The target is a DUF2922 domain-containing protein from Sporosarcina, and the sequence used here may be a single domain of it. The binding site spans several strands, one face of a helix and adjoining loops. The binder is a nanobody, and both chains are numbered sequentially as shown. All structures and binding effects described here are computed, and none has been measured.

Target: MSEFQITLHFNDNESFIMNLPASSLEDASVKVTQMIQDKHIHQDIKKDSYIKGYNLGMVQRFHVSNR

Starting nanobody: QVQLVESGGGLVQPGGSLRLSCVASGFTVRGFNINWFRQAPGKEREFVAGVIGTRGYTYYADSVKGRFTVSRDDAKNTVYLQMNSLKPEDTGVYYCKRYATEPEDDLWGQGTQVTVSS

Modelled complex:
């Protein structure tokens, strides 16, 4: 399994990062799509800077890349 | 301070069960992506199972689907790994991990040893 970075784009012209292991780009995309459909809130952290939470149900678009 | 601490490892016979705990301190697990990884001697760490988001979306490596269950107790700030039908190939050190934006900020526990042997 490899690690993937998902860049999430919202209405406010902001983009945010979600990372997870998956077997392929397609597998990562399927997992993210299901979380978006289920309207999960995801938390992202940058050490010594911030913790941010996102309502995945509000994602406008995303792309998946290798981490 | 901020840490993850695994426990519950041990020696078990094939077909047996163990429950691992990953206790978080200094942050709340709810909403983060918390994963279990394992490492056998001479091998790279490999993904086992994870739980992510406030609703607790769970996902698994193919090698453990149907045998392992990840769960989260928000009140105890703990993530569990229930391991059933254990096989010798499940032997290794089991780590929990919190993903961050940057790999250098990922938080790892120190691990707990699981040995499946007759």
């Amino acid at each position: 399994m490899s690690e993937f970075q998902i860049t999430l784009h919202f209405n406010d012209n902001e983009s945010f990062i979600m990372n997870l292991p998956a077997s392929s780009l397609e597998d990562a995309s399927v997992k993210v799509t299901q979380m978006i459909q289920d309207k999960h809130i995801h938390q992202d952290i940058k050490k010594d800077s911030y913790i941010k939470g996102y309502n995945l149900g509000m994602v406008q678009r995303f792309h998946v890349s290798n981490r | 301070q901020v840490q993850l601490v695994e426990s519950g490892g041990g020696l078990v016979q094939p077909g047996g069960s163990l429950r691992l705990s990953c206790v978080a301190s200094g942050f709340t697990v709810r909403g983060f992506n918390i994963n279990w990884f394992r490492q056998a001697p001479g091998k790279e760490r490999e993904f086992v199972a994870g739980v992510i988001g406030t609703r607790g979306y769970t996902y698994y490596a193919d090698s453990v689907k149907g045998r392992f269950t990840v769960s989260r107790d928000d009140a105890k700030n703990t993530v569990y790994l229930q391991m059933n039908s254990l096989k010798p190939e499940d032997t290794g050190v089991y780590y929990c991990k919190r993903y961050a934006t940057e790999p250098e900020d990922d938080l790892w526990g120190q691990g707990t040893q699981v040995t499946v042997s007759s």

In the starting model, CDR1 lies mainly against target Gln43 and Ile45, and CDR2 covers the target's helix and the stretch through His42. CDR3 runs along target Ile17 to Pro21, also reaching Glu3 and Arg67. This design begins as the best design so far, against which each mutant is compared.

## Mutant 1

Changing arginine 55 to asparagine and tyrosine 59 to glutamine in CDR2 is disfavored by the calculation. Binder Arg55 originally hydrogen-bonds to the backbone of target Asp38, while binder Tyr59 rests on target Pro21 and Lys31. The smaller amides may lack the reach or surface for these roles, but the mutant cannot be placed reliably enough to tell.

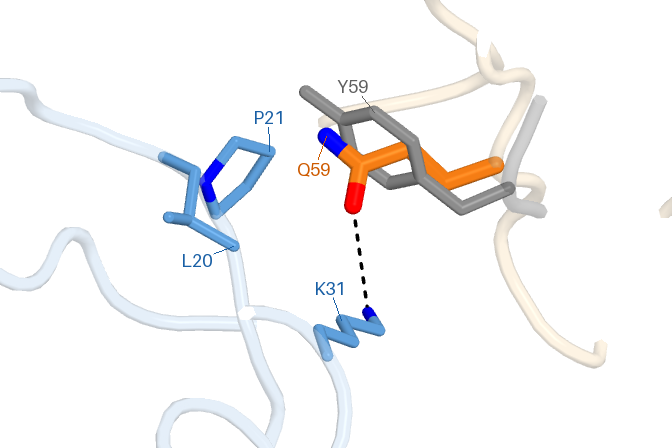
Tyrosine 59 to glutamine near target Leu20, Pro21 and Lys31, with the old side chain gray, the new one orange and target residues blue. Only one of the repeated predictions is pictured each time, with dashes for its possible hydrogen bonds; the description keeps to bonds found in a majority of the models.

## Mutant 2

Glycine 31 to alanine in CDR1, with glycine 53 to serine and tyrosine 57 to arginine in CDR2, is strongly favored by the calculation. Binder Ala31 keeps its backbone bond to target Gln43, packs against that residue and adds a bond to target His42. Binder Ser53 hydrogen-bonds to target Asp38, and binder Arg57 trades contacts with target Met35 and His40 for a salt bridge to the same aspartate.

Giving this carboxylate partners plausibly helps, although no single substitution can be credited. All three are carried forward in the new best design so far.

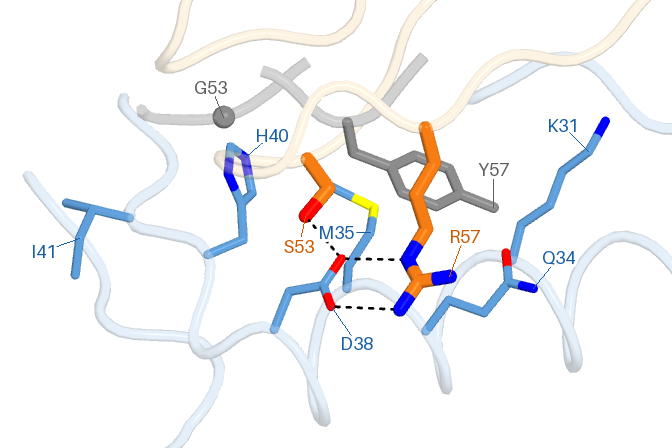
Tyrosine 57 to arginine and glycine 53 to serine near target Gln34, Met35, Asp38 and His40.

## Mutant 3

The calculation strongly disfavors phenylalanine 32 to leucine in CDR1 combined with glutamate 102 to arginine in CDR3. Binder Phe32 covers target Gln43 and Ile45, whereas leucine reaches only Gln43. Binder Glu102 has little contact with the target, but arginine brings a positive charge close to target Lys46. Lost packing, repulsion or both could be responsible.

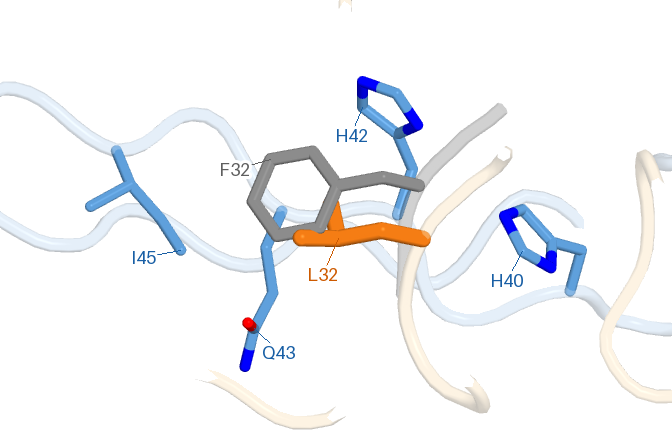
Phenylalanine 32 to leucine near target His42, Gln43 and Ile45.

## Mutant 4

On its own, tyrosine 99 to threonine in CDR3 is heavily disfavored. Threonine still hydrogen-bonds to target Glu3 but gives up the ring's packing on target Asn19, Leu20 and Pro21. Binder Ala31 also loses its contacts. A hydroxyl alone apparently cannot replace the broad aromatic surface.

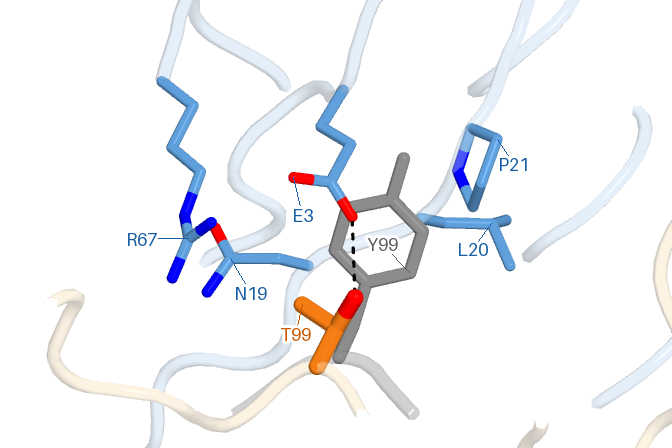
Tyrosine 99 to threonine near target Glu3, Asn19, Leu20 and Pro21.

## Mutant 5

Arginine 98 to threonine and aspartate 106 to glutamate, both in CDR3, are together strongly disfavored by the calculation. Binder Arg98 only grazes target Ile45, while binder Asp106 forms a salt bridge with target Arg67. Glutamate keeps the charge but is longer. With no dependable model of this complex, the cause remains unclear.

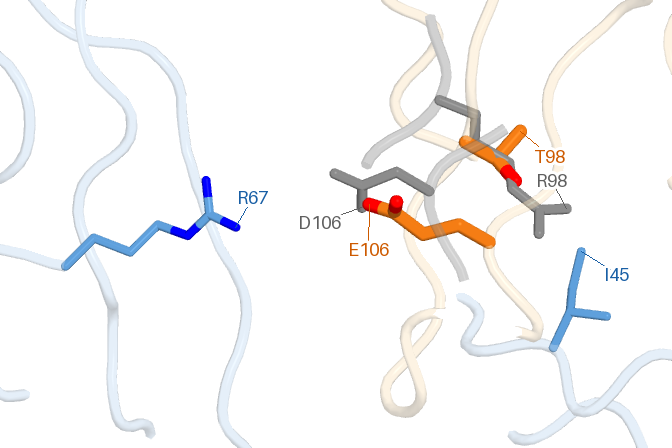
Aspartate 106 to glutamate and arginine 98 to threonine near target Ile45 and Arg67.

## Mutant 6

The CDR2 pair isoleucine 52 to leucine and arginine 55 to glycine is also strongly disfavored. Binder Ile52 normally sits on target Lys31 and Met35, and binder Arg55 now pairs with target Asp38. Different branching and a missing side chain could each loosen the fit on the helix, though the mutant's position is too uncertain to show this.

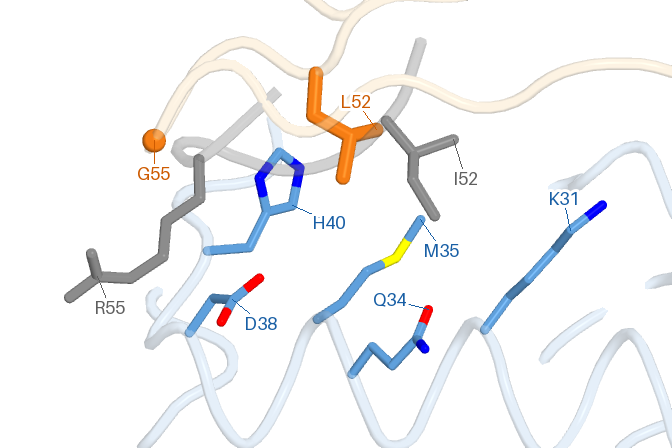
Isoleucine 52 to leucine and arginine 55 to glycine near target Lys31, Met35 and Asp38.

## Mutant 7

With arginine 57 to histidine in CDR2 and threonine 101 to leucine in CDR3, the design is heavily disfavored. No reliable binding mode emerges. Histidine is mostly neutral and a poor substitute in the salt bridge to target Asp38, while leucine lacks the hydroxyl with which binder Thr101 bonds to the backbone of target Ile17. Their effects cannot be separated.

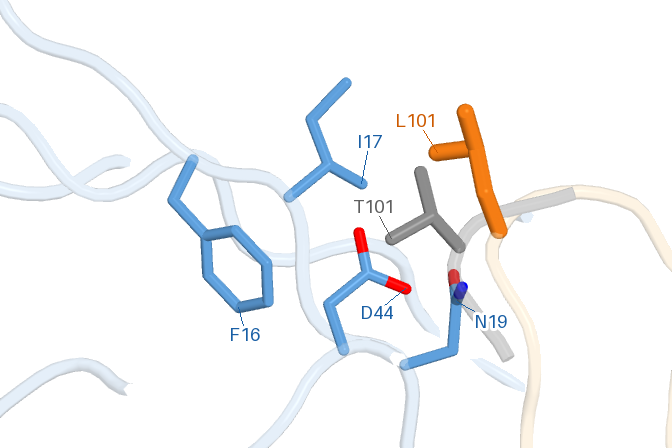
Threonine 101 to leucine near target Phe16, Ile17, Asn19 and Asp44.

## Mutant 8

In CDR1, threonine 28 to proline with phenylalanine 32 to histidine is favored by the calculation. Binder Thr28 has no lasting contact, but proline packs on target Gln43 and may stiffen the loop. Histidine preserves the ring contacts with target Gln43 and Ile45 and adds a hydrogen bond to the glutamine, suiting this partly polar patch. Either may contribute, and both enter the best design so far.

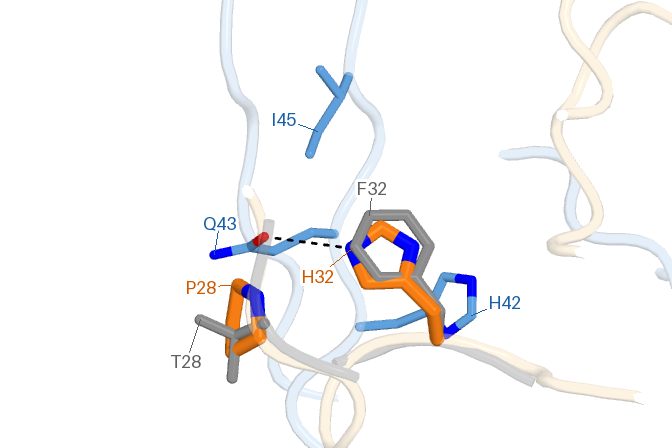
Phenylalanine 32 to histidine and threonine 28 to proline near target His42, Gln43 and Ile45.

## Mutant 9

Tyrosine 99 to threonine, now in the updated design, is again strongly disfavored. Threonine reaches target Glu3 and Asn19 but not Leu20 or Pro21. The nanobody shifts and sheds several CDR1 contacts, suggesting that the tyrosine helps set its overall position.

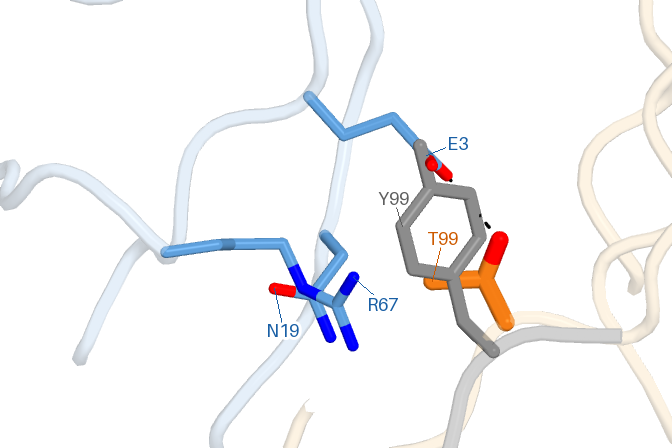
Tyrosine 99 to threonine near target Glu3, Asn19 and Arg67, with the old binder laid onto the new pose.

## Mutant 10

Reverting arginine 57 to tyrosine in CDR2 leaves the prediction essentially unchanged. Tyrosine packs on target Gln34 and Asp38 as arginine does, replacing the salt bridge with a hydrogen bond. A large side chain that donates a bond therefore seems sufficient here, even without charge. Binder Arg57 is retained.

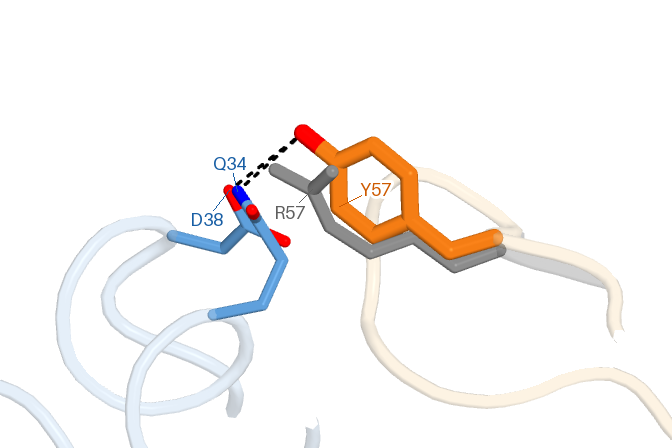
Arginine 57 to tyrosine near target Gln34 and Asp38.

## Mutant 11

The single substitution asparagine 35 to tryptophan in CDR1 is favored by the calculation. Asparagine touches only target Pro21, whereas the indole spans target Leu20, Pro21 and Lys31. Binder framework residue Phe37 also gains contact with that proline. The added nonpolar packing appears to outweigh the hydrogen bonds lost by binder His32 and Asn33, and this mutant becomes the best design so far.

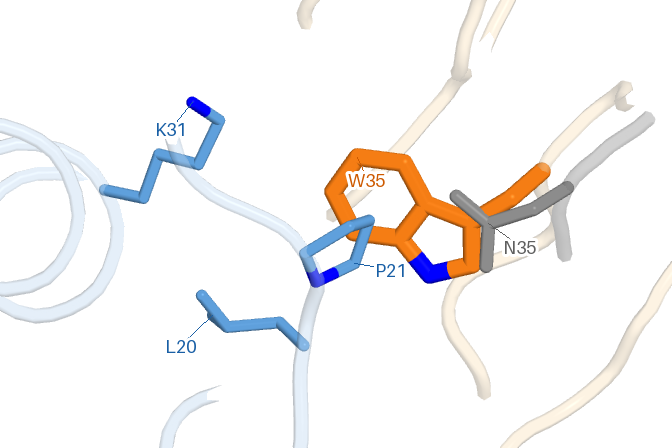
Asparagine 35 to tryptophan near target Leu20, Pro21 and Lys31.

## Mutant 12

The calculation strongly disfavors serine 53 to tyrosine in CDR2. Tyrosine packs on target His40 and Ile41 and bonds to the latter's backbone, but serine's bond to target Asp38 disappears. Binder Pro28, Ala31 and Trp35 each lose a contact too, so the ring may be too bulky to fit without disturbing CDR1.

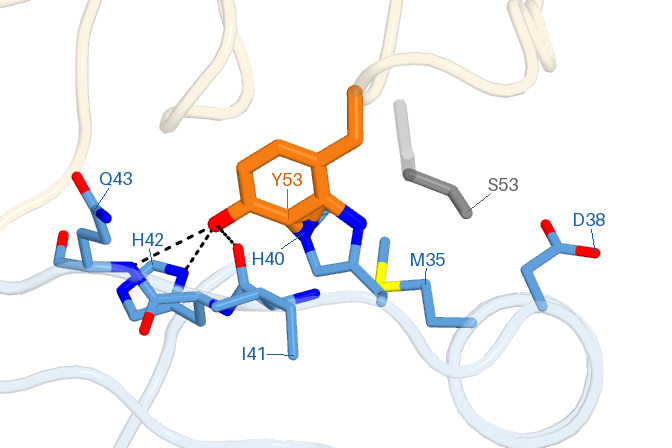
Serine 53 to tyrosine near target Asp38, His40 and Ile41.

## Mutant 13

Proline 28 to glycine in CDR1, with tyrosine 99 to leucine and proline 103 to leucine in CDR3, is heavily disfavored. Binder Gly28 leaves target Gln43. Binder Leu99 keeps tyrosine's packing partners but cannot hydrogen-bond to target Glu3, and binder Leu103 exchanges target Arg67 for Phe16, Asp44 and Lys52. Removing two prolines may also loosen the loops, but no one cause is isolated.

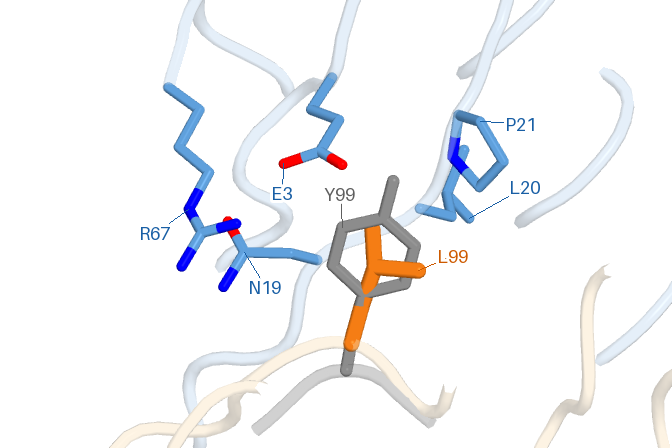
Tyrosine 99 to leucine near target Glu3, Asn19, Leu20 and Pro21.

## Mutant 14

Threonine 101 to serine in CDR3 is neither favored nor disfavored. Serine keeps the hydrogen bond to the backbone of target Ile17, the packing on that residue and the main-chain bond to target Asn19. Threonine's methyl group thus appears dispensable, though binder Thr101 stays.

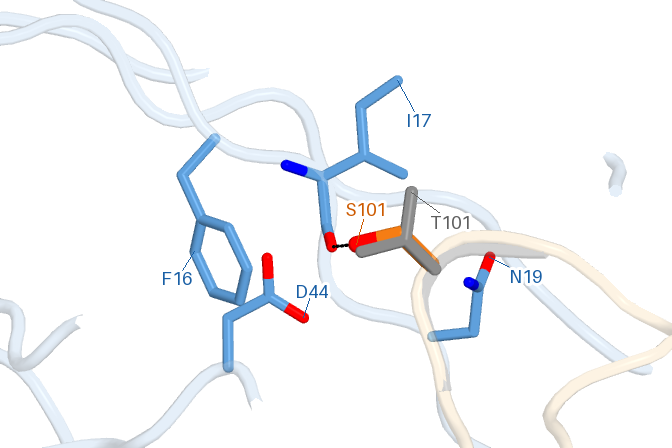
Threonine 101 to serine near target Ile17 and Asn19.

## Mutant 15

Alanine 100 to proline in CDR3 is strongly disfavored by the calculation. Binder Ala100 bonds through its backbone to target Asn19 and Arg67, while proline instead packs on target Phe16, Met18 and His42. Neighboring binder Thr101 loses target Ile17. Proline has no amide hydrogen and restricts the backbone, which probably disrupts the loop's fit along the strand.

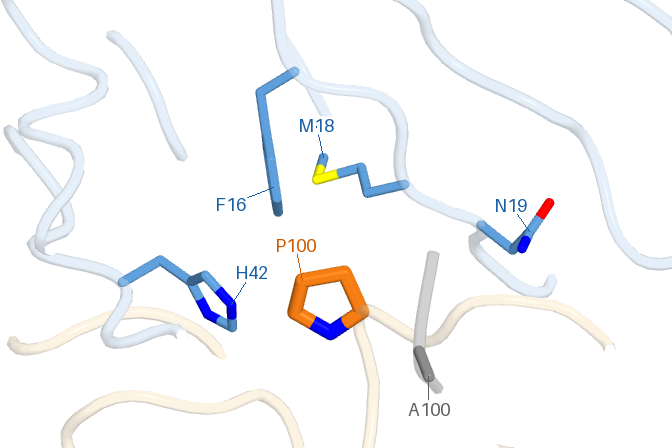
Alanine 100 to proline near target Phe16, Met18, Asn19 and His42, with the old binder laid onto the new pose.

## Mutant 16

Combining arginine 30 to serine in CDR1 with aspartate 106 to glutamate in CDR3 is heavily disfavored. Binder Arg30 only brushes target His40 and Ile41, while binder Asp106 pairs with target Arg67 close to the like-charged target Glu3. As in mutant 5, the complex cannot be modelled with confidence. The shared glutamate is a suspect, but it is never tested alone.

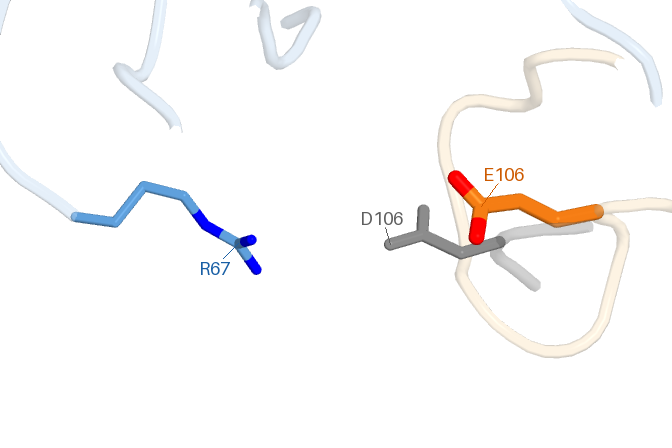
Aspartate 106 to glutamate near target Arg67.

## Mutant 17

The calculation is indifferent to arginine 55 to methionine in CDR2. In this background, arginine only packs on target Asp38, and methionine does the same. Length may matter more than charge, which would fit the results with asparagine and glycine, although both came with other substitutions. Binder Arg55 is kept.

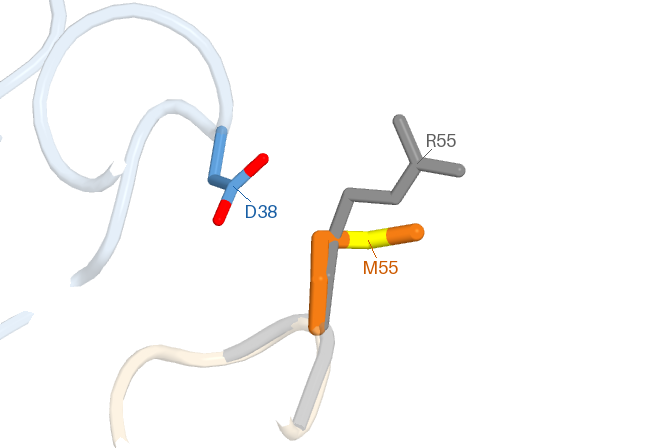
Arginine 55 to methionine near target Asp38.

## Mutant 18

Three reversions, tryptophan 35 to asparagine in CDR1 and serine 53 to glycine and arginine 57 to tyrosine in CDR2, are together disfavored. Binder Asn35 gives up target Leu20 and Lys31, and binder Gly53 cannot bond to target Asp38, although binder Tyr57 does. Mutants 10 and 11 suggest that losing tryptophan matters more than losing arginine, while serine's share remains unresolved.

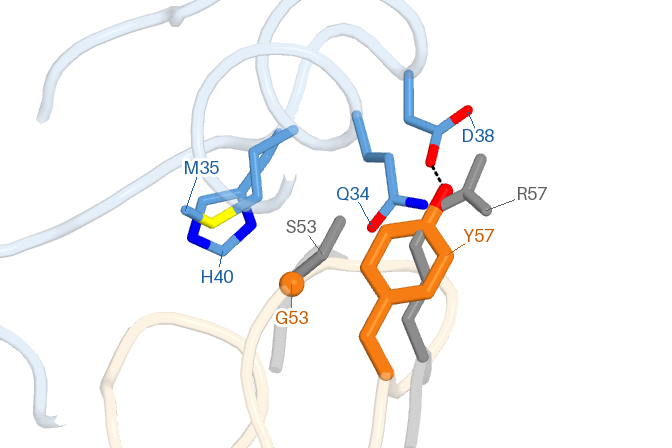
Arginine 57 to tyrosine and serine 53 to glycine near target Gln34, Met35, Asp38 and His40.

## The final design

The best design overall is mutant 11, which has a confidently modelled interface and is strongly favored over the start by the calculation. It carries binder Pro28, Ala31, His32, Trp35, Ser53 and Arg57.

Final nanobody: QVQLVESGGGLVQPGGSLRLSCVASGFPVRAHNIWWFRQAPGKEREFVAGVISTRGRTYYADSVKGRFTVSRDDAKNTVYLQMNSLKPEDTGVYYCKRYATEPEDDLWGQGTQVTVSS

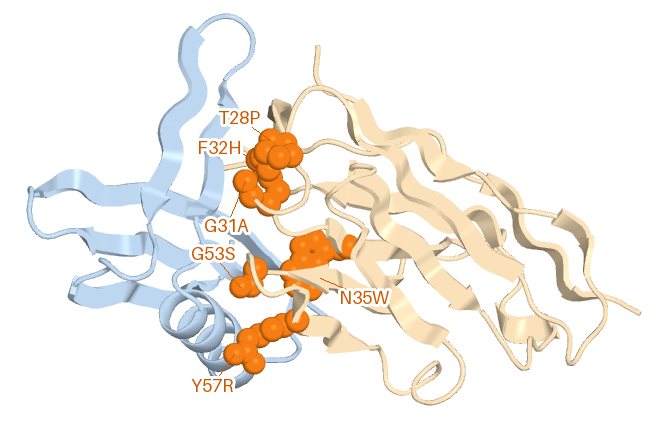
The whole final complex, with the target pale blue, the binder pale orange and side chains that differ from the start as orange spheres.

## What the target wants from a binder

The predictions favor broad aromatic cover over target Leu20 and Pro21, supplied by binder Trp35 and Tyr99, with the tyrosine also bonding to target Glu3. Along target Ile17 and Asn19, they favor an available backbone amide at binder position 100 and a small hydroxyl side chain at 101.

Around target Asp38, the favored arrangement is a small residue such as serine at binder position 53, a long one at 55 and a large hydrogen-bond donor at 57. Positive charge appears optional at 55 and 57 individually. Target Gln43 and Ile45 are well served by binder Pro28, Ala31 and His32, though the evidence for these comes from combined substitutions.

The clearest things to avoid, according to the predictions, are shrinking binder Tyr99, placing proline at binder position 100 and putting a bulky ring at 53. More tentatively, they favor keeping binder Ile52 on target Met35, keeping binder Asp106 beside target Arg67, and not bringing positive charge near target Lys46.